An exposed tryptophan sits in a loop of the target, a protein-tyrosine-phosphatase from Gemmatimonadota. The surface around it mixes arginines with hydrophobic side chains and accessible backbone.

Target sequence: MPSSRLHARRRRSAQIRLGSVTPRSILFVCHGNICRSPFAAAALLRSCPPDIASGVKVASAGFIGPDRSAPPNALVAASKFGVDLSTHRSALVTSESLRAADLVVVMSEQQAHNIRARVNASTFVLVLGDLDPKPVNRRTILDPWGQPDAAFDESYDRIDRCVRELVRIISGTH

Starting minibinder, 79 residues: MRLKFTNEFDPPQEFEVKSIRPVEMPFEPDYTYYKAKVKDVDSGDEYIVIIPVKNKDPKKIYAHPMGDEGSFAYKVEIL

Modelled complex:
């Protein structure tokens, strides 16, 4: 199946499933919790209407050790979107944080696979890239860590597009 | 050197360190990253793990498998 047709199919499925829930606790997850997921969480809160934002708990976590800061080029790239990551400290994904979340948002299929093995069937695990309104060849939102500044700009622009779609959909269910 | 790996999701595992060396991570100056080849003492299986150690707080150590972005971190105890 061509990548563009597979994306359109995944996007439609994600939109339908997301439209059937009213999430009150959203956990964004990436590998390190220093670049992608903290940006996604902040971008969601900035994009939410205030009445929706007050009713939604948003957090982020990762799979590497805790208490790590966002790197300098993440701070620069995030600031272009009005996001300040300077006080962010990474947190580990825990069984408690997974159980508390109505919606878990991940950056890749591999992350989704591992999270789904640890949550109830009722917990929605969303691959963020499936919401991308642009035709894309790649499901994963690439990790910009250790890459040039342009990689951060590209990953953050894609996260912003997907998060705006997420906000649009959940605003209709609240 | 023997290491014990624990997390909330997996059974505890004990490893013998076969080799360990620092690796360069110039964009993370607060950490020293170690790359270690370890052998599971029960199964004999060998793995490569990444062990980021915060330079100012080296007592809280976590490890993760190399090349697997979705595996849960392990707390590390030196035995």
């Amino acid at each position: 199946m061509p990548s563009s047709r597979l994306h359109a199919r995944r996007r439609r499925s994600a939109q339908i499933r997301l439209g059937s829930v009213t999430p009150r606790s959203i956990l964004f997850v990436c590998h390190g919790n220093i670049c992608r997921s903290p940006f996604a969480a902040a971008a969601l809160l900035r994009s939410c209407p205030p009445d929706i934002a007050s009713g939604v708990k948003v957090a982020s976590a990762g799979f590497i050790g805790p208490d790590r800061s966002a790197p300098p080029n993440a701070l620069v790239a995030a600031s272009k979107f009005g996001v300040d990551l300077s006080t962010h400290r990474s947190a580990l994904v825990t069984s408690e944080s997974l159980r508390a979340a109505d919606l878990v948002v991940v950056m890749s299929e591999q992350q989704a696979h591992n999270i789904r093995a640890r949550v109830n069937a009722s917990t929605f695990v969303l691959v963020l890239g499936d919401l991308d309104p642009k035709p894309v060849n790649r499901r994963t939102i690439l990790d910009p860590w250790g890459q040039p500044d342009a990689a951060f700009d590209e990953s953050y622009d894609r996260i912003d597009r997907c998060v705006r779609e997420l906000v649009r959909i959940i605003s209709g269910t609240h | 050197m023997r290491l014990k790996f624990t997390n909330e999701f997996d059974p505890p595992q004990e490893f013998e360190v076969k080799s360990i060396r620092p690796v360069e991570m110039p964009f993370e100056p607060d950490y020293t990253y170690y790359k270690a080849k370890v052998k599971d003492v029960d199964s004999g299986d060998e793995y490569i793990v990444i062990i980021p150690v915060k330079n100012k707080d080296p007592k809280k150590i976590y490890a993760h498998p190399m090349g697997d972005e979705g595996s849960f971190a392990y707390k590390v105890e030196i035995l």

All structures and binding outcomes here were computed, and none was measured. Each design mutated the working design, the best binder so far, and was compared with it.

## Design 1: F9V and M25L

These two loop mutations decreased predicted affinity. Binder F9 had rested against target T94, S95, L98 and R118, and binder M25 against the tryptophan, W145. The variant could not be placed reliably. Valine may be too short to replace the ring, although M25L could have contributed.

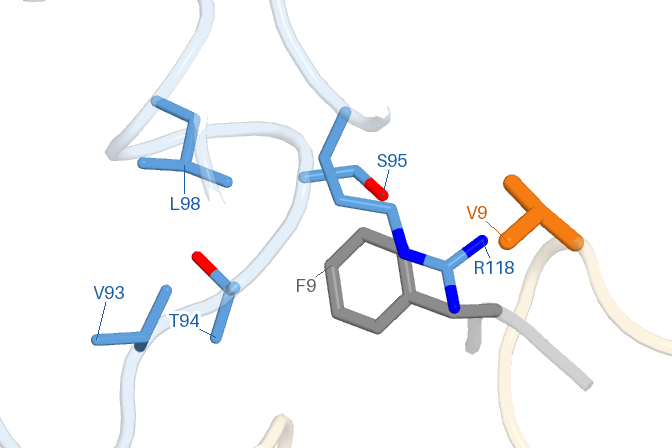
F9V near target T94, S95, L98 and R118, with the old side chain gray, the new one orange and target residues blue. Throughout, dashed lines are the polar contacts of just the one model drawn; only those that persist from model to model count as bonds in the text.

## Design 2: D10Q and E69W

Predicted affinity decreased sharply with D10Q and E69W. Both removed loop acids: D10 had paired with target R118, while E69 had paired with target R36 and contacted H31, S108 and Q111. No dependable pose emerged, so lost charge and the indole's bulk remain possible explanations.

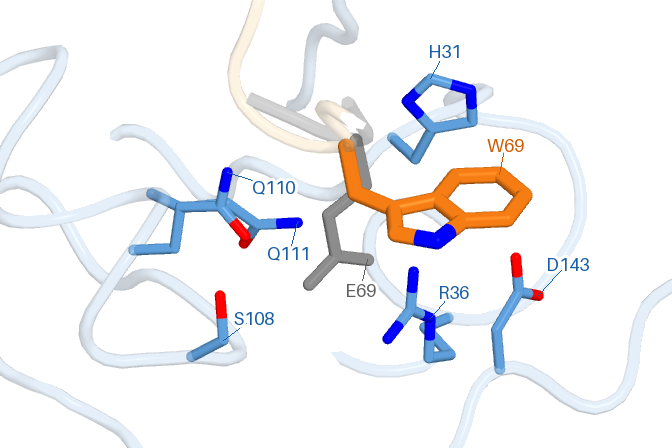
E69W beside target H31, R36, S108 and Q111.

## Design 3: Y33S

Y33S, in strand 3, increased predicted affinity and entered the working design. The tyrosine had hydrogen-bonded to target R68, whereas serine made no lasting contact. Binder P52 now touched R68, though contacts with target W145 and G65 were lost elsewhere. Removing the ring may have let the arginine settle more comfortably.

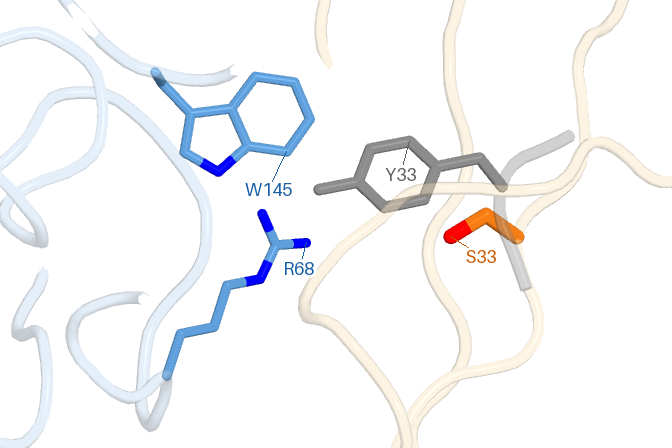
Y33S with target R68 and W145.

## Design 4: D10E and F27N

With D10E and F27N, predicted affinity decreased. The longer acid hardly reached target R118, losing the salt bridge. Binder F27 had covered target P71, P72 and W145, but asparagine kept only W145. Either loss could have mattered.

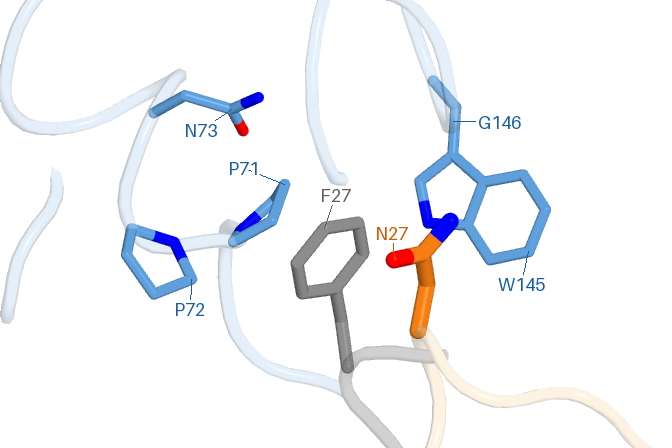
F27N near target P71, P72 and W145.

## Design 5: H64W

H64W, in strand 5, left predicted affinity essentially unchanged and was not kept. Tryptophan preserved histidine's contact with target I64 and added G65, while binder Y31 gained a hydrogen bond to the target D67 backbone. Extra contacts did not bring a clear benefit.

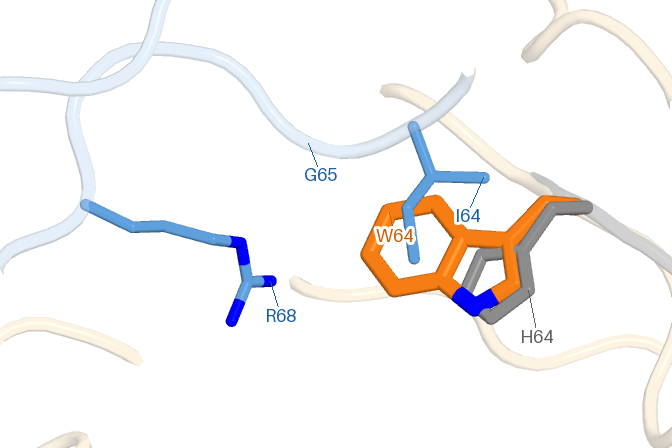
H64W beside target I64 and G65.

## Design 6: F9L, D10R and A73V

A large decrease in predicted affinity followed these three loop mutations, and the binder's placement became uncertain. Leucine removed the ring lying against target L98, and D10R put a positive charge where an acid had met target R118. Binder A73 had formed a backbone hydrogen bond with target F63, which a branched valine might disturb. Their effects cannot be separated.

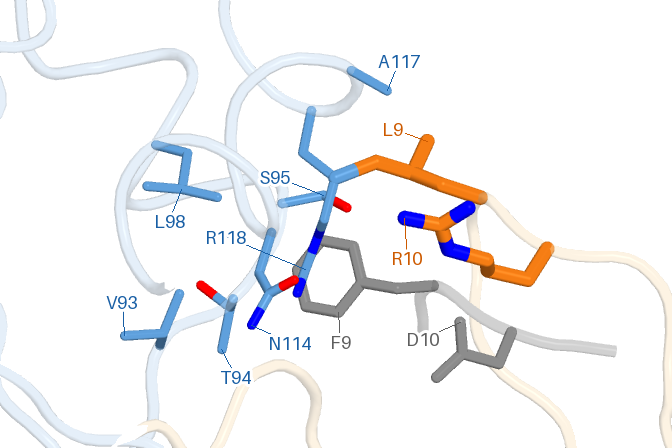
F9L and D10R near target S95, L98 and R118.

## Design 7: E8D and E28I

Predicted affinity increased with E8D and E28I, and both were carried forward. The shorter D8 kept hydrogen bonds to the side chain and backbone of target S95, packing against it instead of T94. I28 exchanged a salt bridge with target R68 for packing, plausible because arginine has a hydrocarbon stem. Binder Y31 also gained a bond to the target D67 backbone.

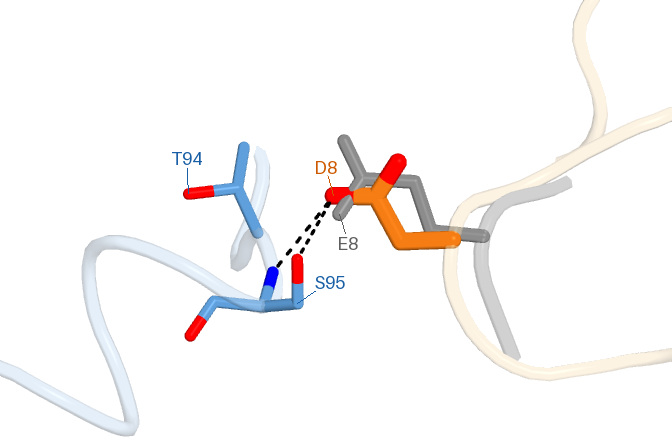
E8D beside target T94 and S95.

## Design 8: K54D and E69N

Together, K54D and E69N decreased predicted affinity steeply. In strand 4, K54 had paired with target D67; aspartate, probably repelled, made no stable contact. N69 lost glutamate's contacts with target H31 and only grazed Q110 and N114. Binder Y31 also lost its bonds to the target P66 and D67 backbone, so the disruption spread beyond the mutations.

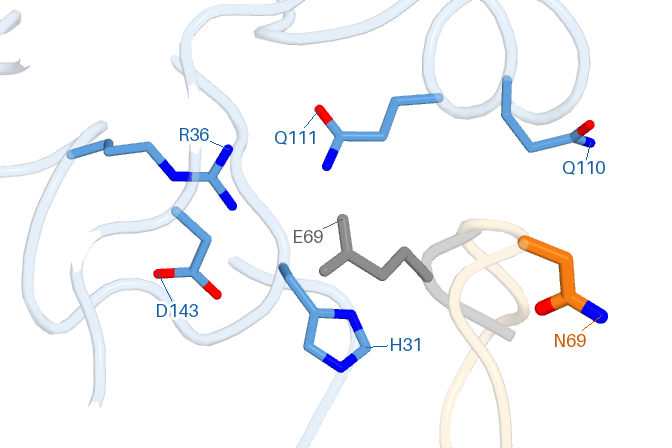
E69N near target H31, Q110 and Q111.

## Design 9: F9Y and Y31F

F9Y and Y31F greatly decreased predicted affinity. One added a hydroxyl and the other removed one. Y9 bonded to the target S95 backbone but left V93, T94 and L98, suggesting that a polar tip suits this patch poorly. F31, in strand 3, still packed on the target but could not hydrogen-bond to the P66 and D67 backbone. The binder's D10 also lost its salt bridge.

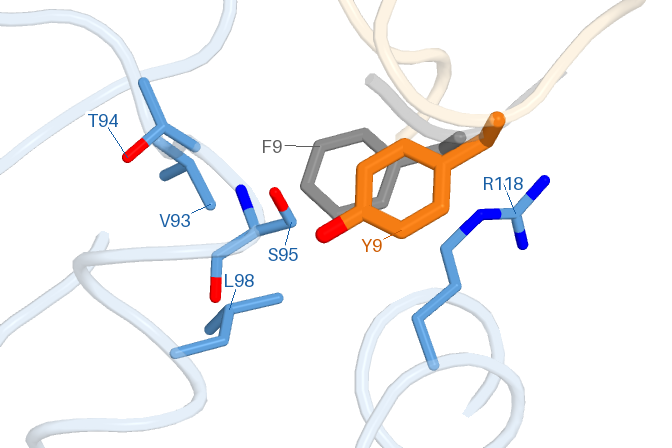
F9Y with target V93, T94, S95, L98 and R118.

## Design 10: M25E, I28D and D30Y

This trio of loop mutations increased predicted affinity and became part of the working design. D28 both packed against target R68 and formed a salt bridge with it. Y30, replacing an aspartate with no consistent contact, lay against target R68 and S69 and hydrogen-bonded to S69. E25 gave up a marginal contact with target W145. Surrounding the arginine with an acid and a ring plausibly helped, though no mutation was isolated.

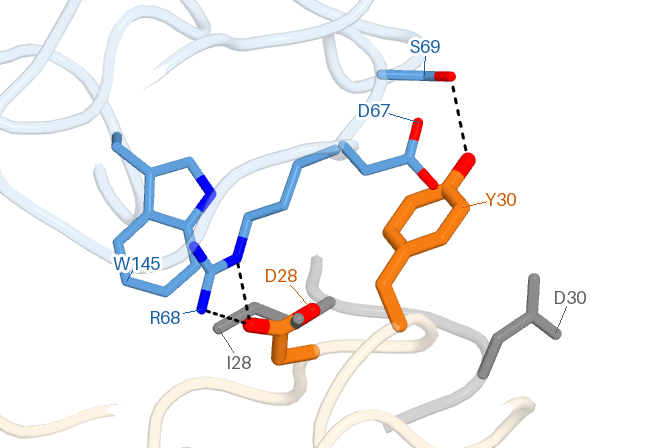
D30Y and I28D around target R68 and S69.

## Design 11: F15V and H64W

Predicted affinity decreased when F15V accompanied H64W. Neither residue at binder position 15, in strand 2, held the target, and W64 touched target I64 as histidine had. Binder Y62 lost target G65, and binder F72 lost target N114. Since H64W was neutral in an earlier background, F15V may have disturbed the binder's own packing.

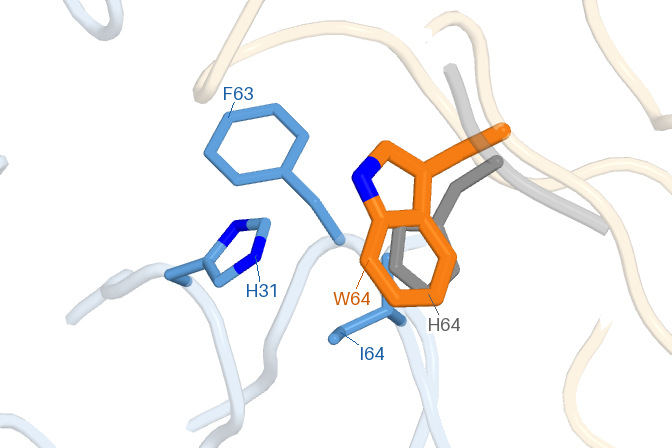
H64W near target F63 and I64.

## Design 12: F27D

F27D made little difference to predicted affinity and was set aside. By now the phenylalanine only brushed target W145, as did the aspartate, so there was apparently little to lose.

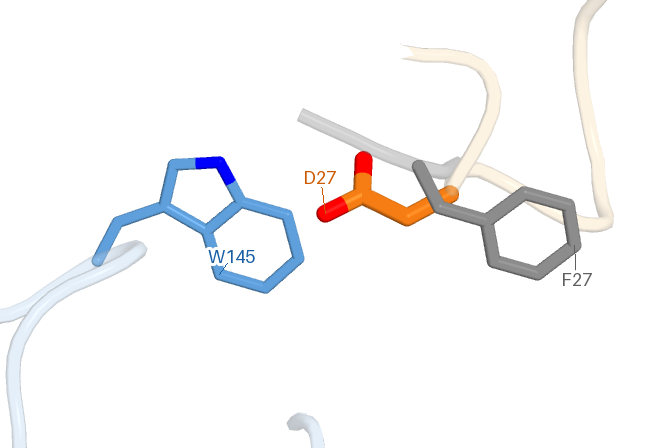
F27D beside target W145.

## Design 13: F27D and P52A

Combining F27D with P52A increased predicted affinity, and both were retained. D27 now packed against target W145 and hydrogen-bonded to it, a natural pairing for a carboxylate and an indole NH. Position 52, in strand 4, remained at the fringe of target R68. Comparison with design 12 implicates P52A, at least alongside D27; removing proline may have relaxed the strand.

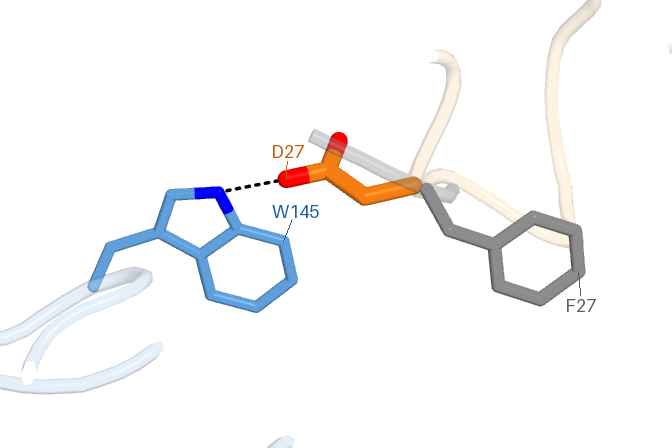
F27D with target W145.

## Design 14: D10F and K59S

Predicted affinity held about level with these loop mutations, which were not adopted. F10 replaced the salt bridge to target R118 with packing, and binder F9 gained a backbone hydrogen bond to that arginine. Position 59 made no regular contact either way. The salt bridge therefore seemed replaceable.

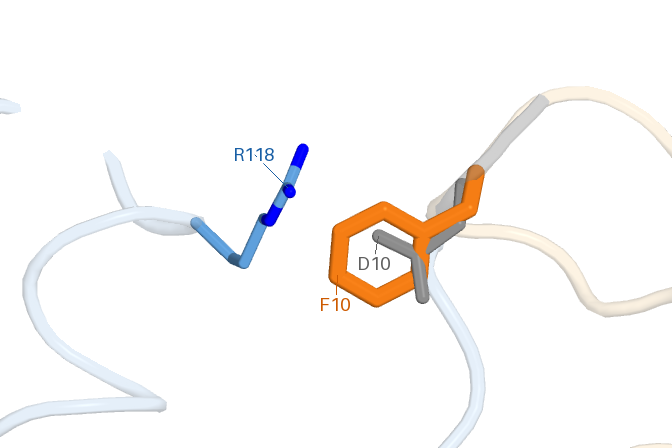
D10F beside target R118.

## Design 15: F9Y, Y31S and S71N

Here predicted affinity decreased sharply, and no trustworthy pose was found. F9Y again added a hydroxyl near target L98, while Y31S removed the ring covering target G65, P66 and R68. Binder S71 had only skimmed target F63 and N114, making the aromatic positions likelier causes.

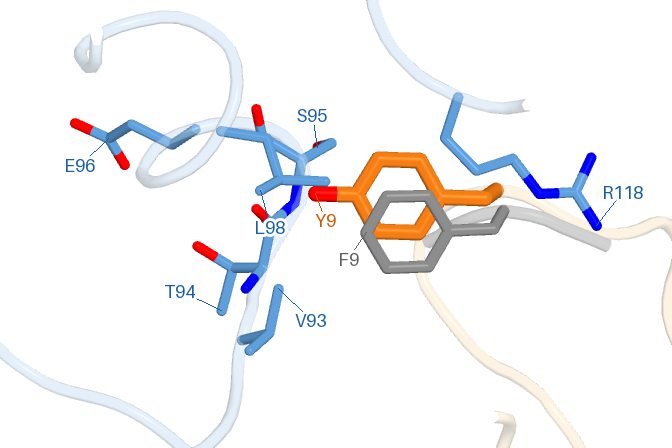
F9Y, laid onto the earlier design's pose, near target S95, L98 and R118.

## Design 16: A52D and G70M

A52D with G70M decreased predicted affinity. D52 gained a salt bridge with target R68, and M70 kept glycine's backbone hydrogen bond to target N114. However, binder E69 stopped packing against target H31. A side chain at 70 may have strained this loop, but the contacts leave the cause unsettled.

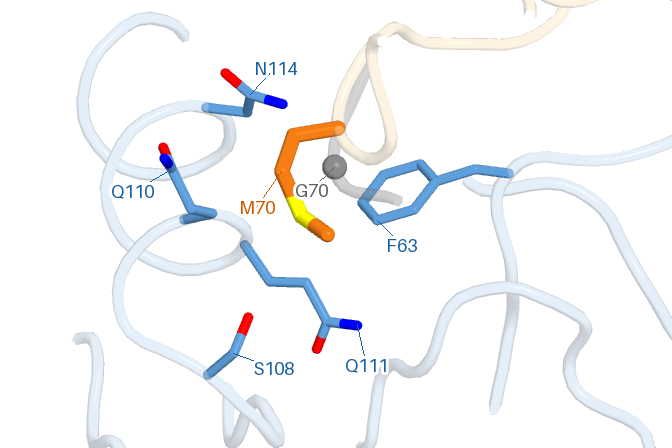
G70M near target Q110, Q111 and N114.

## Design 17: F9R and D28R

These two arginines decreased predicted affinity greatly, leaving no reliable pose. F9 had packed against target L98 and R118, and D28 had paired with target R68. Both mutations thus put positive charge by a target arginine, probably causing repulsion.

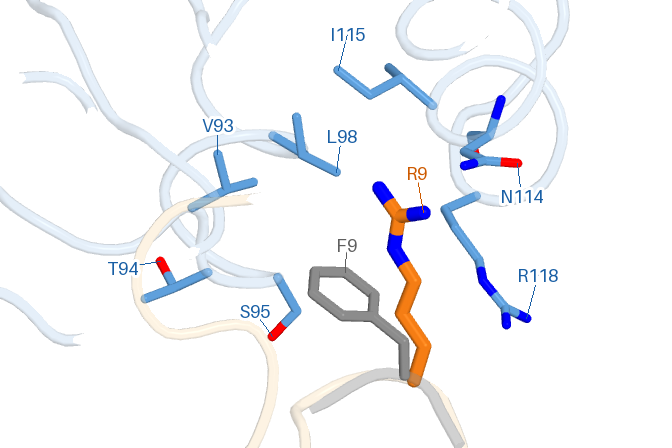
F9R, laid onto the earlier design's pose, near target L98 and R118.

## What the target wants

Design 13 was the best overall, with a confidently modelled interface and far higher predicted affinity than the start. It carried E8D, M25E, F27D, E28D, D30Y, Y33S and P52A.

Final sequence: MRLKFTNDFDPPQEFEVKSIRPVEEPDDPYYTSYKAKVKDVDSGDEYIVIIAVKNKDPKKIYAHPMGDEGSFAYKVEIL

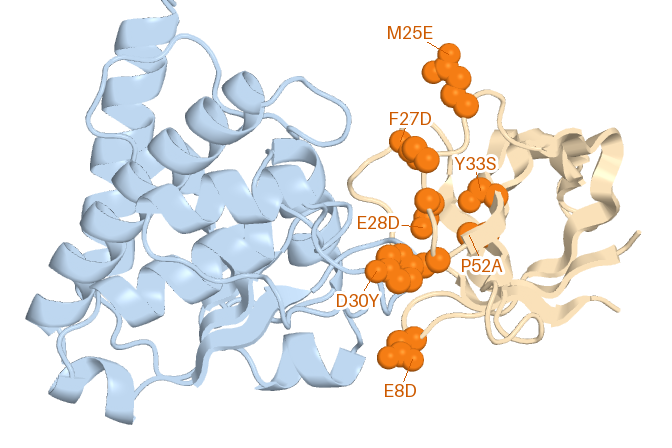
The final complex, with the target pale blue, the binder pale orange and side chains that differ from the start as orange spheres.

The predictions favor phenylalanine at binder position 9, against target T94, S95, L98 and R118. Every replacement fared worse, though always alongside other mutations. Binder F72 shared this patch and Y62 covered target G65, P66 and L92, but neither was varied. Nearby, binder D8 bonded to target S95, and R118 accepted aspartate or phenylalanine at binder position 10.

Around target R68, the predictions favor an acid at binder position 28, tyrosines at 30 and 31, and small residues at 33 and 52. Binder K54 complemented target D67, and binder D27 bonded to target W145. Binder E69 and G70, next to target H31 and N114, appear best retained.

The changes to avoid are positive charges facing target R68 or R118, an acid facing target D67, and loss of the binder's Y31 ring or hydroxyl. Added bulk at binder position 64 brought no predicted gain.